How does a small helical protein hold on to a patch that is part grease and part negative charge? The target is the (S)-ureidoglycine aminohydrolase cupin domain-containing protein from Chloroflexota. Its site is mostly loop: prolines P20 and P22 offer flat, oily surface, while D19, D32 and E34 bring negative charge, with K25 as a lone positive neighbor and Y36 on a strand nearby. A binder has to satisfy both characters at once. Everything here, structures and outcomes alike, comes from a prediction model, and no experiment has checked it.

Target sequence: MNASRQNITSTTVSETNLDPWPIGKENILSGDAEAYGTVLWQSKDKLLCNGVWSCTAGKFNWEYTWNETFYLTQGKMTISVNNAESTEYNAGDLVFIPNGTSTTWTIIEPVRKVFHLESETPLEF

Starting binder sequence: QLFDPKMSDEEFIEKVYQILQEKGYEKVTLEMVREVKKKFEGYSKDVEARYMMFQLIRIVRSQ

The predicted pose of the binder on its target:
């Protein structure tokens, strides 16, 4: 009997083709902050997803409505929570940002990250 | 390439189209460029063009 099969999905992060995921212009504080991304996998209920994201130098606000875990594979950036003191992150760092966090991102050197999102409501791309 | 900020939308669309044709992306049509531009409005012309060309190349390569 051939029941539905789950296949492993994979990508080579440094070579993953990305699509434009523009950051809303109202959130951009400085620089171009050109963002690109793709979803590798999304759960059937759309509450979970993972993928790859990149962004050029710039500064922007992001209000979190989901939990994000990300691993930075390239670049240098900072994150400030509620406009408090910034924390620097570099390639090799694993970061978790909980739902409800108000952040400001500064991309110092263009970044690429692997991300996993967990949401209470369906994620749309 | 340098895009004049005062360039009309029609001139901008034509220029993006021409660049893609010159790069060999023959499957990109002018109509496709117009439709994709609608997604990236509100940025500088250079940023819009980079988003647009990135998207258009992805579309035709996925065929």
């Amino acid at each position: 009997m051939n029941a539905s099969r789950q296949n492993i999905t994979s990508t080579t992060v440094s070579e993953t083709n990305l699509d434009p995921w523009p950051i809303g212009k109202e959130n951009i504080l400085s620089g171009d902050a050109e963002a690109y991304g793709t979803v590798l996998w999304q759960s059937k209920d759309k509450l979970l997803c993972n993928g790859v994201w990149s962004c050029t130098a710039g500064k922007f606000n992001w209000e979190y409505t989901w939990n994000e875990t990300f691993y930075l594979t390239q670049g240098k950036m900072t994150i400030s929570v509620n406009n408090a003191e910034s924390t620097e992150y570099n390639a090799g760092d694993l970061v978790f940002i909980p739902n409800g966090t108000s952040t400001t991102w500064t991309i110092i050197e263009p970044v690429r990250k692997v991300f996993h999102l967990e949401s209470e409501t369906p994620l749309e791309f | 390439q340098l895009f004049d900020p005062k360039m009309s939308d029609e001139e901008f669309i034509e220029k993006v189209y021409q660049i893609l044709q010159e790069k060999g992306y023959e499957k990109v049509t002018l109509e496709m460029v117009r439709e994709v531009k609608k997604k990236f409005e509100g940025y500088s012309k250079d940023v819009e063009a980079r988003y647009m060309m990135f998207q258009l190349i992805r579309i035709v390569r996925s065929q």

The starting binder is a 63-residue minibinder. It meets the site with helix 2, helix 3 and the loop between them. Each step below changes two of its residues.

What if two tyrosines change at once, Y43->F + Y51->W? Y43, in the binder's loop, touches P22 and K25 and hydrogen-bonds to the backbone of I23. Y51, on helix 3, lies against P20, P22, E34 and Y36 and hydrogen-bonds to the backbone of A35. The double mutant is predicted to bind worse, so the start remains the best design so far. The model no longer places either new side chain with confidence. Both mutations remove a tyrosine hydroxyl, which probably costs hydrogen bonds.

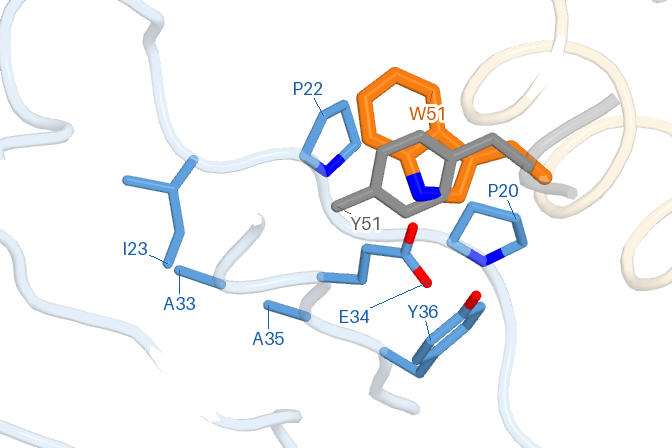
Binder mutation Y51->W near target residues P20, P22, E34, A35 and Y36, with the old side chain in gray, the new one in orange and the target in blue. Only one of the repeated predictions is pictured each time, with dashes for its possible hydrogen bonds; a bond that most other predictions lack is treated as absent in the text.

Can the binder use more polarity, with F40->Y + V47->R? F40, on helix 2, covers P20 and P22; V47, on helix 3, sits beside D32 and E34. The pair is predicted to impair binding, and the start is kept. Neither new residue settles into a reliable position. An arginine near two acids looks sensible on charge alone, so the contacts leave this result unexplained.

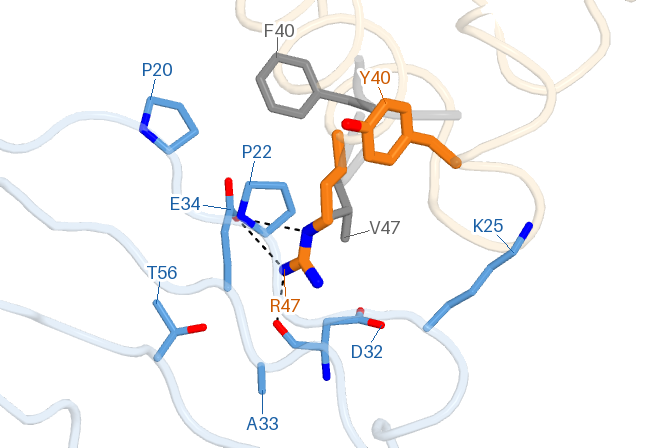
Binder mutations F40->Y and V47->R near target residues P20, P22, D32 and E34.

How much do a ring and a charge matter in F40->L + R58->Q? F40 covers the two prolines. R58, far along helix 3, touches N17, hydrogen-bonds to the backbone of L18 and forms a salt bridge with D19. This version is a poorer predicted binder, and the start still leads. Neither replacement is confidently placed. Glutamine is neutral and cannot keep the salt bridge, a likely part of the loss.

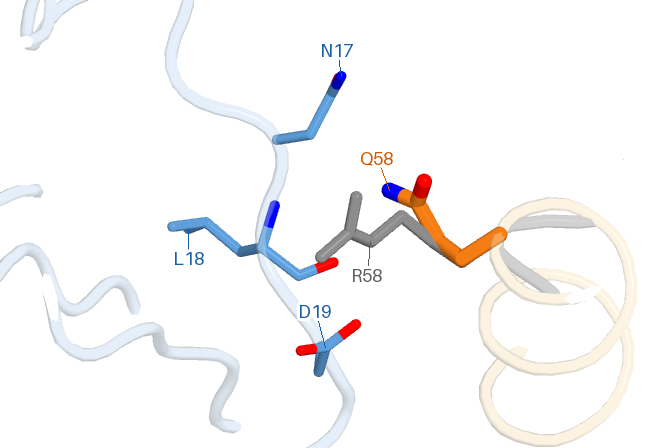
Binder mutation R58->Q, laid onto the earlier design's pose, near target residues N17, L18 and D19.

What if two phenylalanines become aliphatic, F40->L + F54->I? F40 rests on P20 and P22, while F54, on helix 3, reaches L18, P20 and Y36. The pair is inferior by the score, and the start carries on. The model is unsure where either new side chain goes. Both mutations remove an aromatic ring, but they come together, so the loss cannot be pinned on one of them.

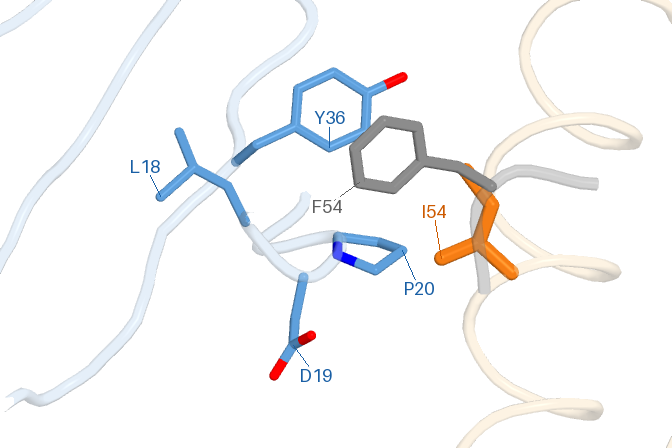
Binder mutation F54->I near target residues L18, D19, P20 and Y36.

Would an acid near K25 and a histidine near the target's acids work, as Y43->D + R50->H? Y43 touches P22 and K25 and bonds to the backbone of I23; R50, on helix 3, forms salt bridges with D32 and E34. The prediction is worse binding, and the start is retained. Both new residues lack a dependable pose. Histidine is usually less charged than arginine, so it may answer the two acids more weakly.

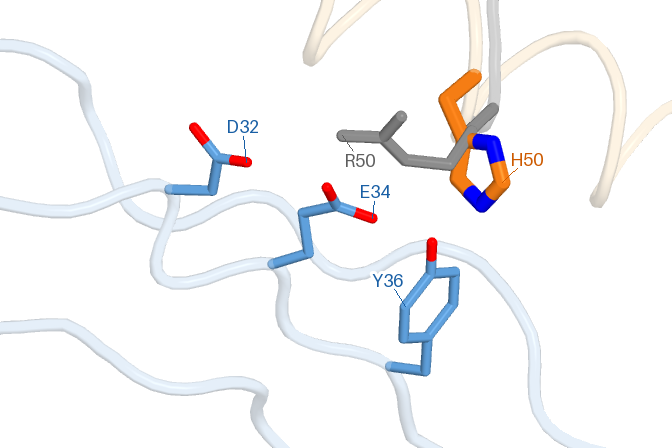
Binder mutation R50->H, laid onto the earlier design's pose, near target residues D32, E34 and Y36.

Can nonpolar side chains stand in for both tyrosines, with Y43->P + Y51->M? The originals cover P22 and K25 from the loop and P20, P22, E34 and Y36 from helix 3, each with a hydrogen bond to the target's backbone. The change is predicted to impair binding, leaving the start in place. Neither substitute is placed with confidence. Proline and methionine side chains cannot make those hydrogen bonds, which fits the drop.

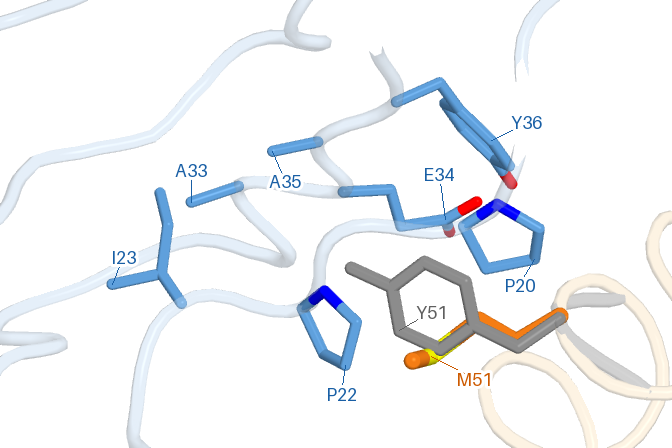
Binder mutation Y51->M, laid onto the earlier design's pose, near target residues P20, P22, E34, A35 and Y36.

Does a hydroxyl help at position 54, in E41->Q + F54->Y? E41, in the loop, only grazes K25; F54 lies against L18, P20 and Y36. The predicted binding is about the same, so the start is not replaced. Y54 keeps all three of F54's contacts and adds a hydrogen bond to the backbone of L18, while Q41 has no lasting contact. The extra bond brings no visible gain, perhaps because polar groups also give up water to make it.

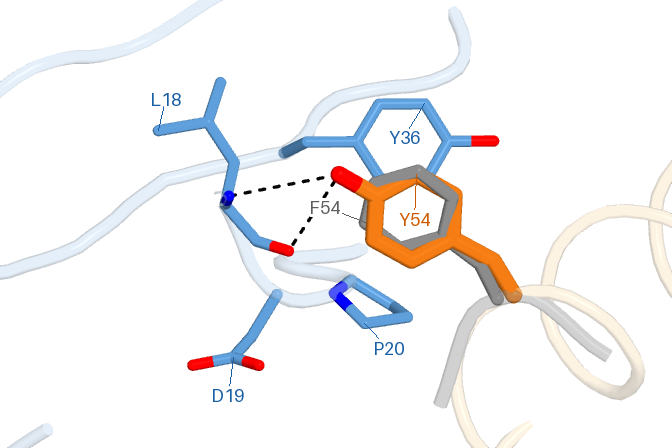
Binder mutation F54->Y near target residues L18, D19, P20 and Y36.

What if both mutations trim side chains, V36->A + F54->V? V36, on helix 2, has no lasting contact with the target, and F54 touches L18, P20 and Y36. This version is predicted to bind far better and becomes the best design so far. V54 keeps P20 and Y36 but gives up L18, A36 still makes no lasting contact, and Y43 now also reaches I28. Fewer contacts at position 54 do not explain so large a gain, and the two mutations are not separated.

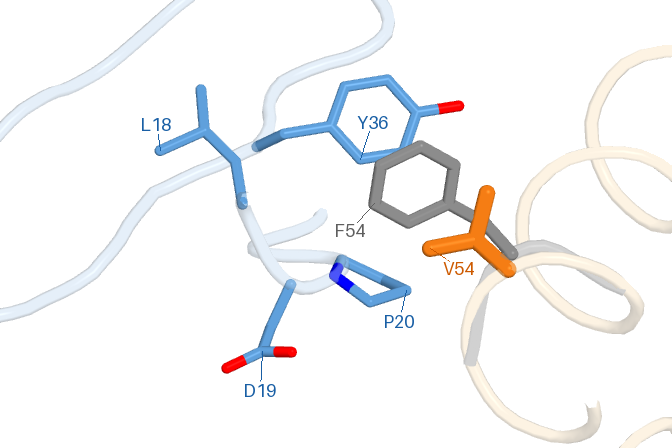
Binder mutation F54->V near target residues L18, D19, P20 and Y36.

With A36 and V54 in place, can other aromatic rings replace the tyrosines, as Y43->W + Y51->H? Y43 now covers P22, K25 and I28 and bonds to the backbone of I23; Y51 still spans the prolines, E34 and Y36, with its bond to A35's backbone. The result is a far poorer predicted binder, and the A36/V54 design stays. Both new rings lack a settled pose. Tryptophan is larger and histidine smaller and more polar, so neither is likely to be a close match for tyrosine.

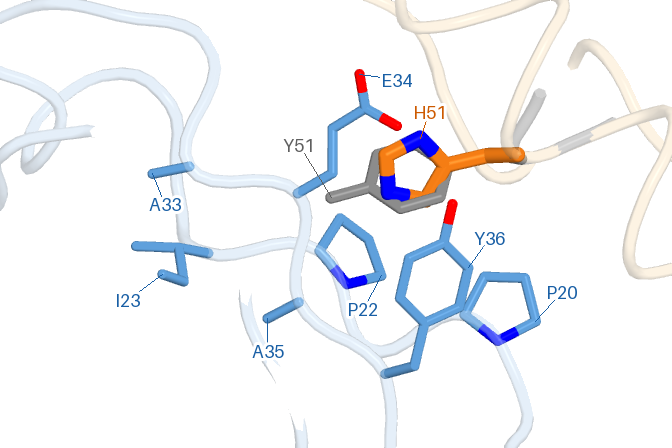
Binder mutation Y51->H near target residues P20, P22, E34, A35 and Y36.

Does an acid suit position 43 in this improved background, with F40->Y + Y43->D? F40 covers P20 and P22, and Y43 holds P22, K25, I28 and the backbone of I23. The pair is far inferior by the score, and the best design so far is unchanged. The model cannot fix either residue's position. Aspartate may attract K25, but it is too small and polar to replace tyrosine's oily surface.

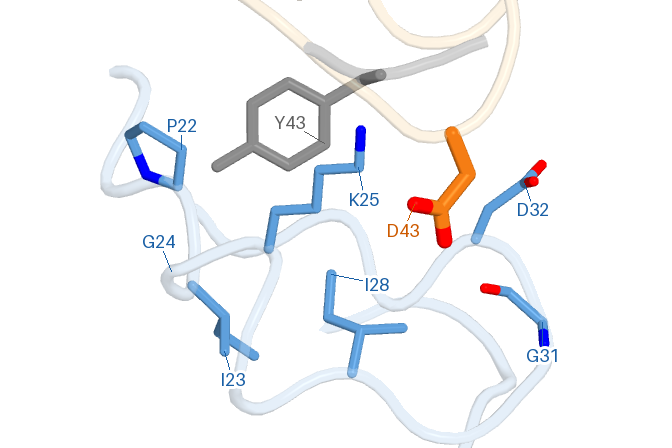
Binder mutation Y43->D, laid onto the earlier design's pose, near target residues P22, I23, K25 and I28.

What happens when the charge at position 50 is reversed, in G42->Y + R50->D? G42, in the loop, just brushes K25, while R50 pairs with D32 and E34. Binding is predicted to be far worse, and the mutations are dropped. Neither new side chain has a trustworthy placement. An aspartate facing two acids should repel them, a likely contributor, though Y42 could add its own harm.

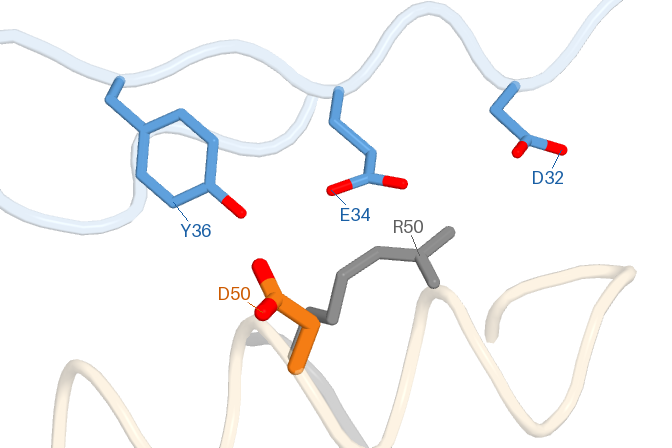
Binder mutation R50->D, laid onto the earlier design's pose, near target residues D32, E34 and Y36.

Could position 58 be oily instead, with F40->I + R58->F? F40 covers the two prolines, and R58 forms its salt bridge with D19. The pair is predicted to impair binding severely, so the A36/V54 design continues. Both replacements are left without a confident position. Phenylalanine has no charge to offer D19, which probably matters here as it may with glutamine.

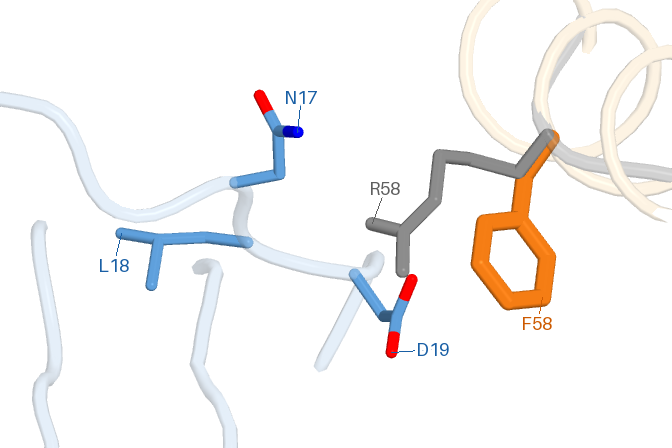
Binder mutation R58->F, laid onto the earlier design's pose, near target residues N17, L18 and D19.

What do two polar changes on helix 3 do, Q55->N + S62->E? Q55 lightly touches P20, and S62 has no lasting contact with the target. The pair is predicted to improve binding and is carried forward as the best design so far. N55 rests more firmly on P20; E62 stays clear of the target. The shorter side chain may fit closer to the proline, but E62's share is unknown.

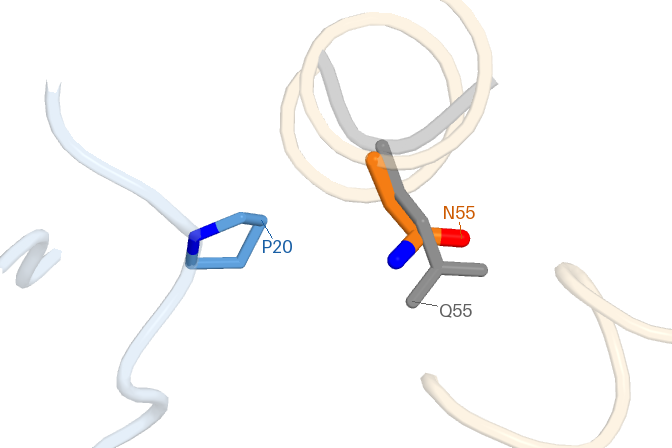
Binder mutation Q55->N near target residue P20.

Is there room for an acid and a big ring in G42->D + V47->Y? G42 grazes K25, and V47 sits against D32 and E34. The outcome is far worse predicted binding, and the N55/E62 version is kept. Neither mutant residue is confidently placed. Tyrosine is much bulkier than valine and may crowd this spot, while an acid near K25 evidently does not rescue the pair.

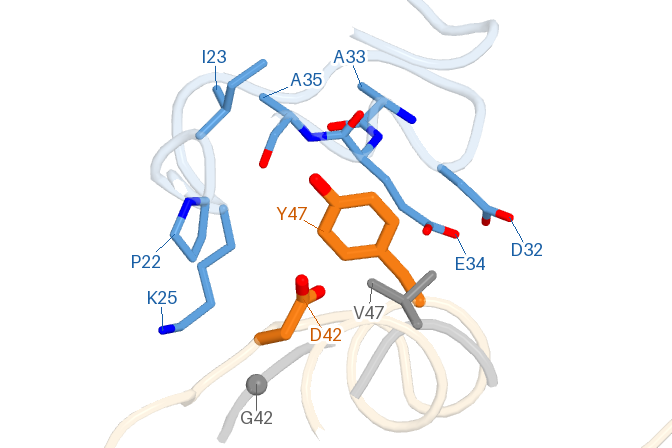
Binder mutations G42->D and V47->Y, laid onto the earlier design's pose, near target residues K25, D32 and E34.

How about a gentler change at 47, joined to a polar one at 40: F40->N + V47->I? F40 covers P20 and P22, and V47 touches D32 and E34. This is a far poorer predicted binder, and nothing is carried over. The model gives no firm position for either. Asparagine is small and polar, a poor substitute for phenylalanine's oily cover on prolines, which is the likelier cause.

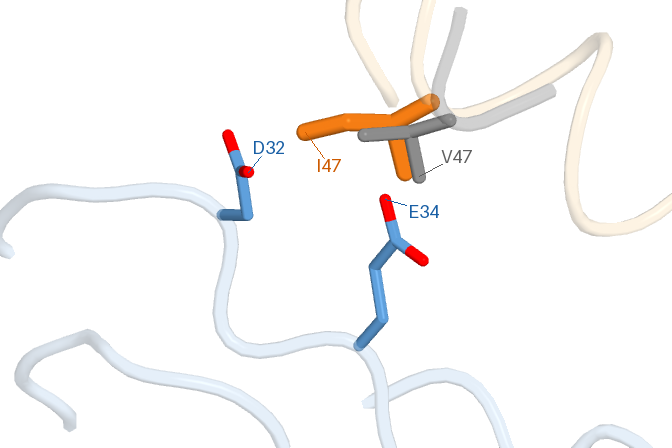
Binder mutation V47->I near target residues D32 and E34.

Can position 51 do without its hydroxyl, in Y43->N + Y51->F? Y43 holds P22, K25, I28 and the backbone of I23; Y51 covers P20, P22, E34 and Y36 and bonds to the backbone of A35. The pair is predicted to bind far worse, and the best design so far stands. Here the new contacts are clear. F51 keeps every side-chain neighbor but loses the bond to A35. N43 shifts to I28, D32 and the backbone of G31, E41 gains K25, and N55 loses P20. The missing hydroxyl and ring probably both cost something.

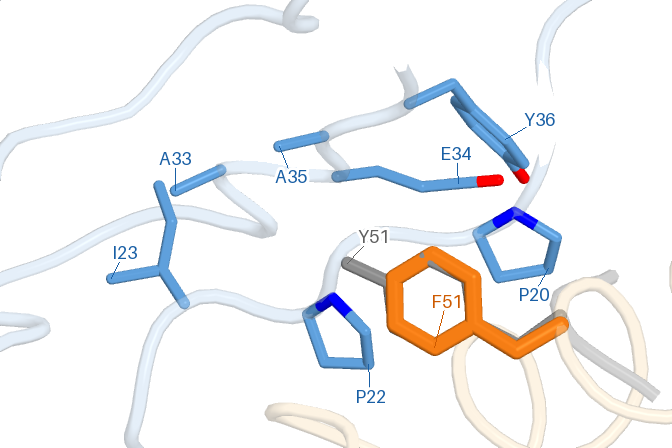
Binder mutation Y51->F near target residues P20, P22, E34, A35 and Y36.

And can the loop take a large ring, in S44->W + V47->I? S44 skims D32, and V47 rests on D32 and E34. The pair is far inferior by the score and is set aside. Neither new side chain finds a confident pose. Tryptophan is far larger than serine and may not fit, though V47->I is again part of the pair.

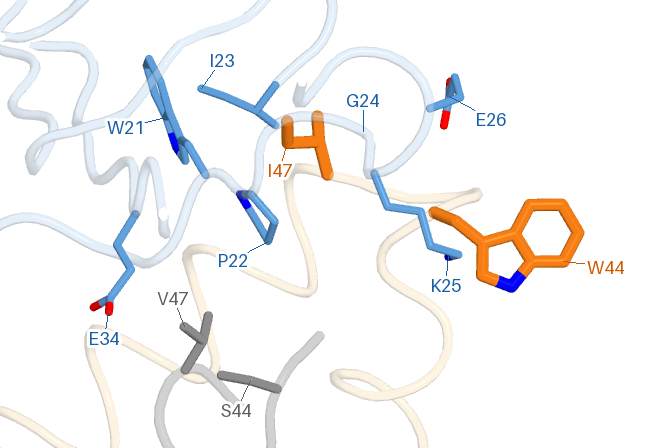
Binder mutations S44->W and V47->I, laid onto the earlier design's pose, near target residues P22, K25 and E34.

The overall best is therefore the start plus V36->A, F54->V, Q55->N and S62->E, predicted to bind far better than the start, with a confidently modeled interface.

Final binder sequence: QLFDPKMSDEEFIEKVYQILQEKGYEKVTLEMVREAKKKFEGYSKDVEARYMMVNLIRIVREQ

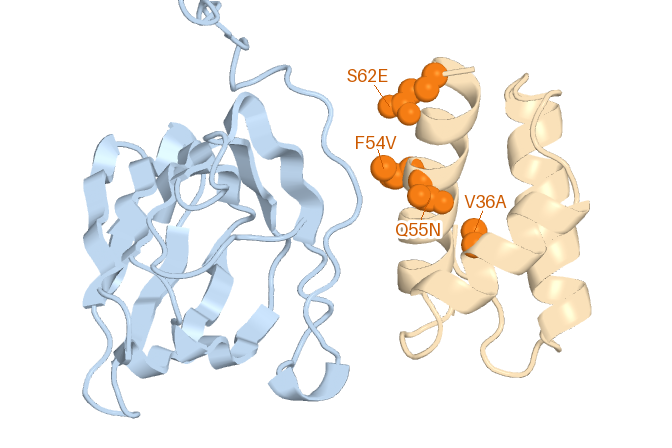
The whole final complex, with the target in pale blue, the binder in pale orange and the side chains that differ from the start as orange spheres.

What does this target want from a binder? The predictions favor an oily, aromatic center: F40 over P20 and P22, with Y43 and Y51 adding both ring surface and hydrogen bonds to the backbones of I23 and A35. No replacement tried at these three positions does well, though each came with a partner, so the blame is shared. Around that center they favor positive charge facing the acids, with R50 toward D32 and E34 and R58 toward D19; neutral or negative replacements there all sit in losing pairs. Position 47 seems to want a small, oily valine, since arginine, tyrosine and isoleucine all appear in pairs that fail. Position 54 is more forgiving: tyrosine holds even, and valine belongs to the pair with the largest gain. Asparagine at 55 looks favorable beside P20, with E62's part unresolved. What to avoid is acid placed near K25 at the expense of the loop's existing contacts, bulky rings at 42 or 44, and any trade of the tyrosines for side chains that lose the ring or the hydroxyl.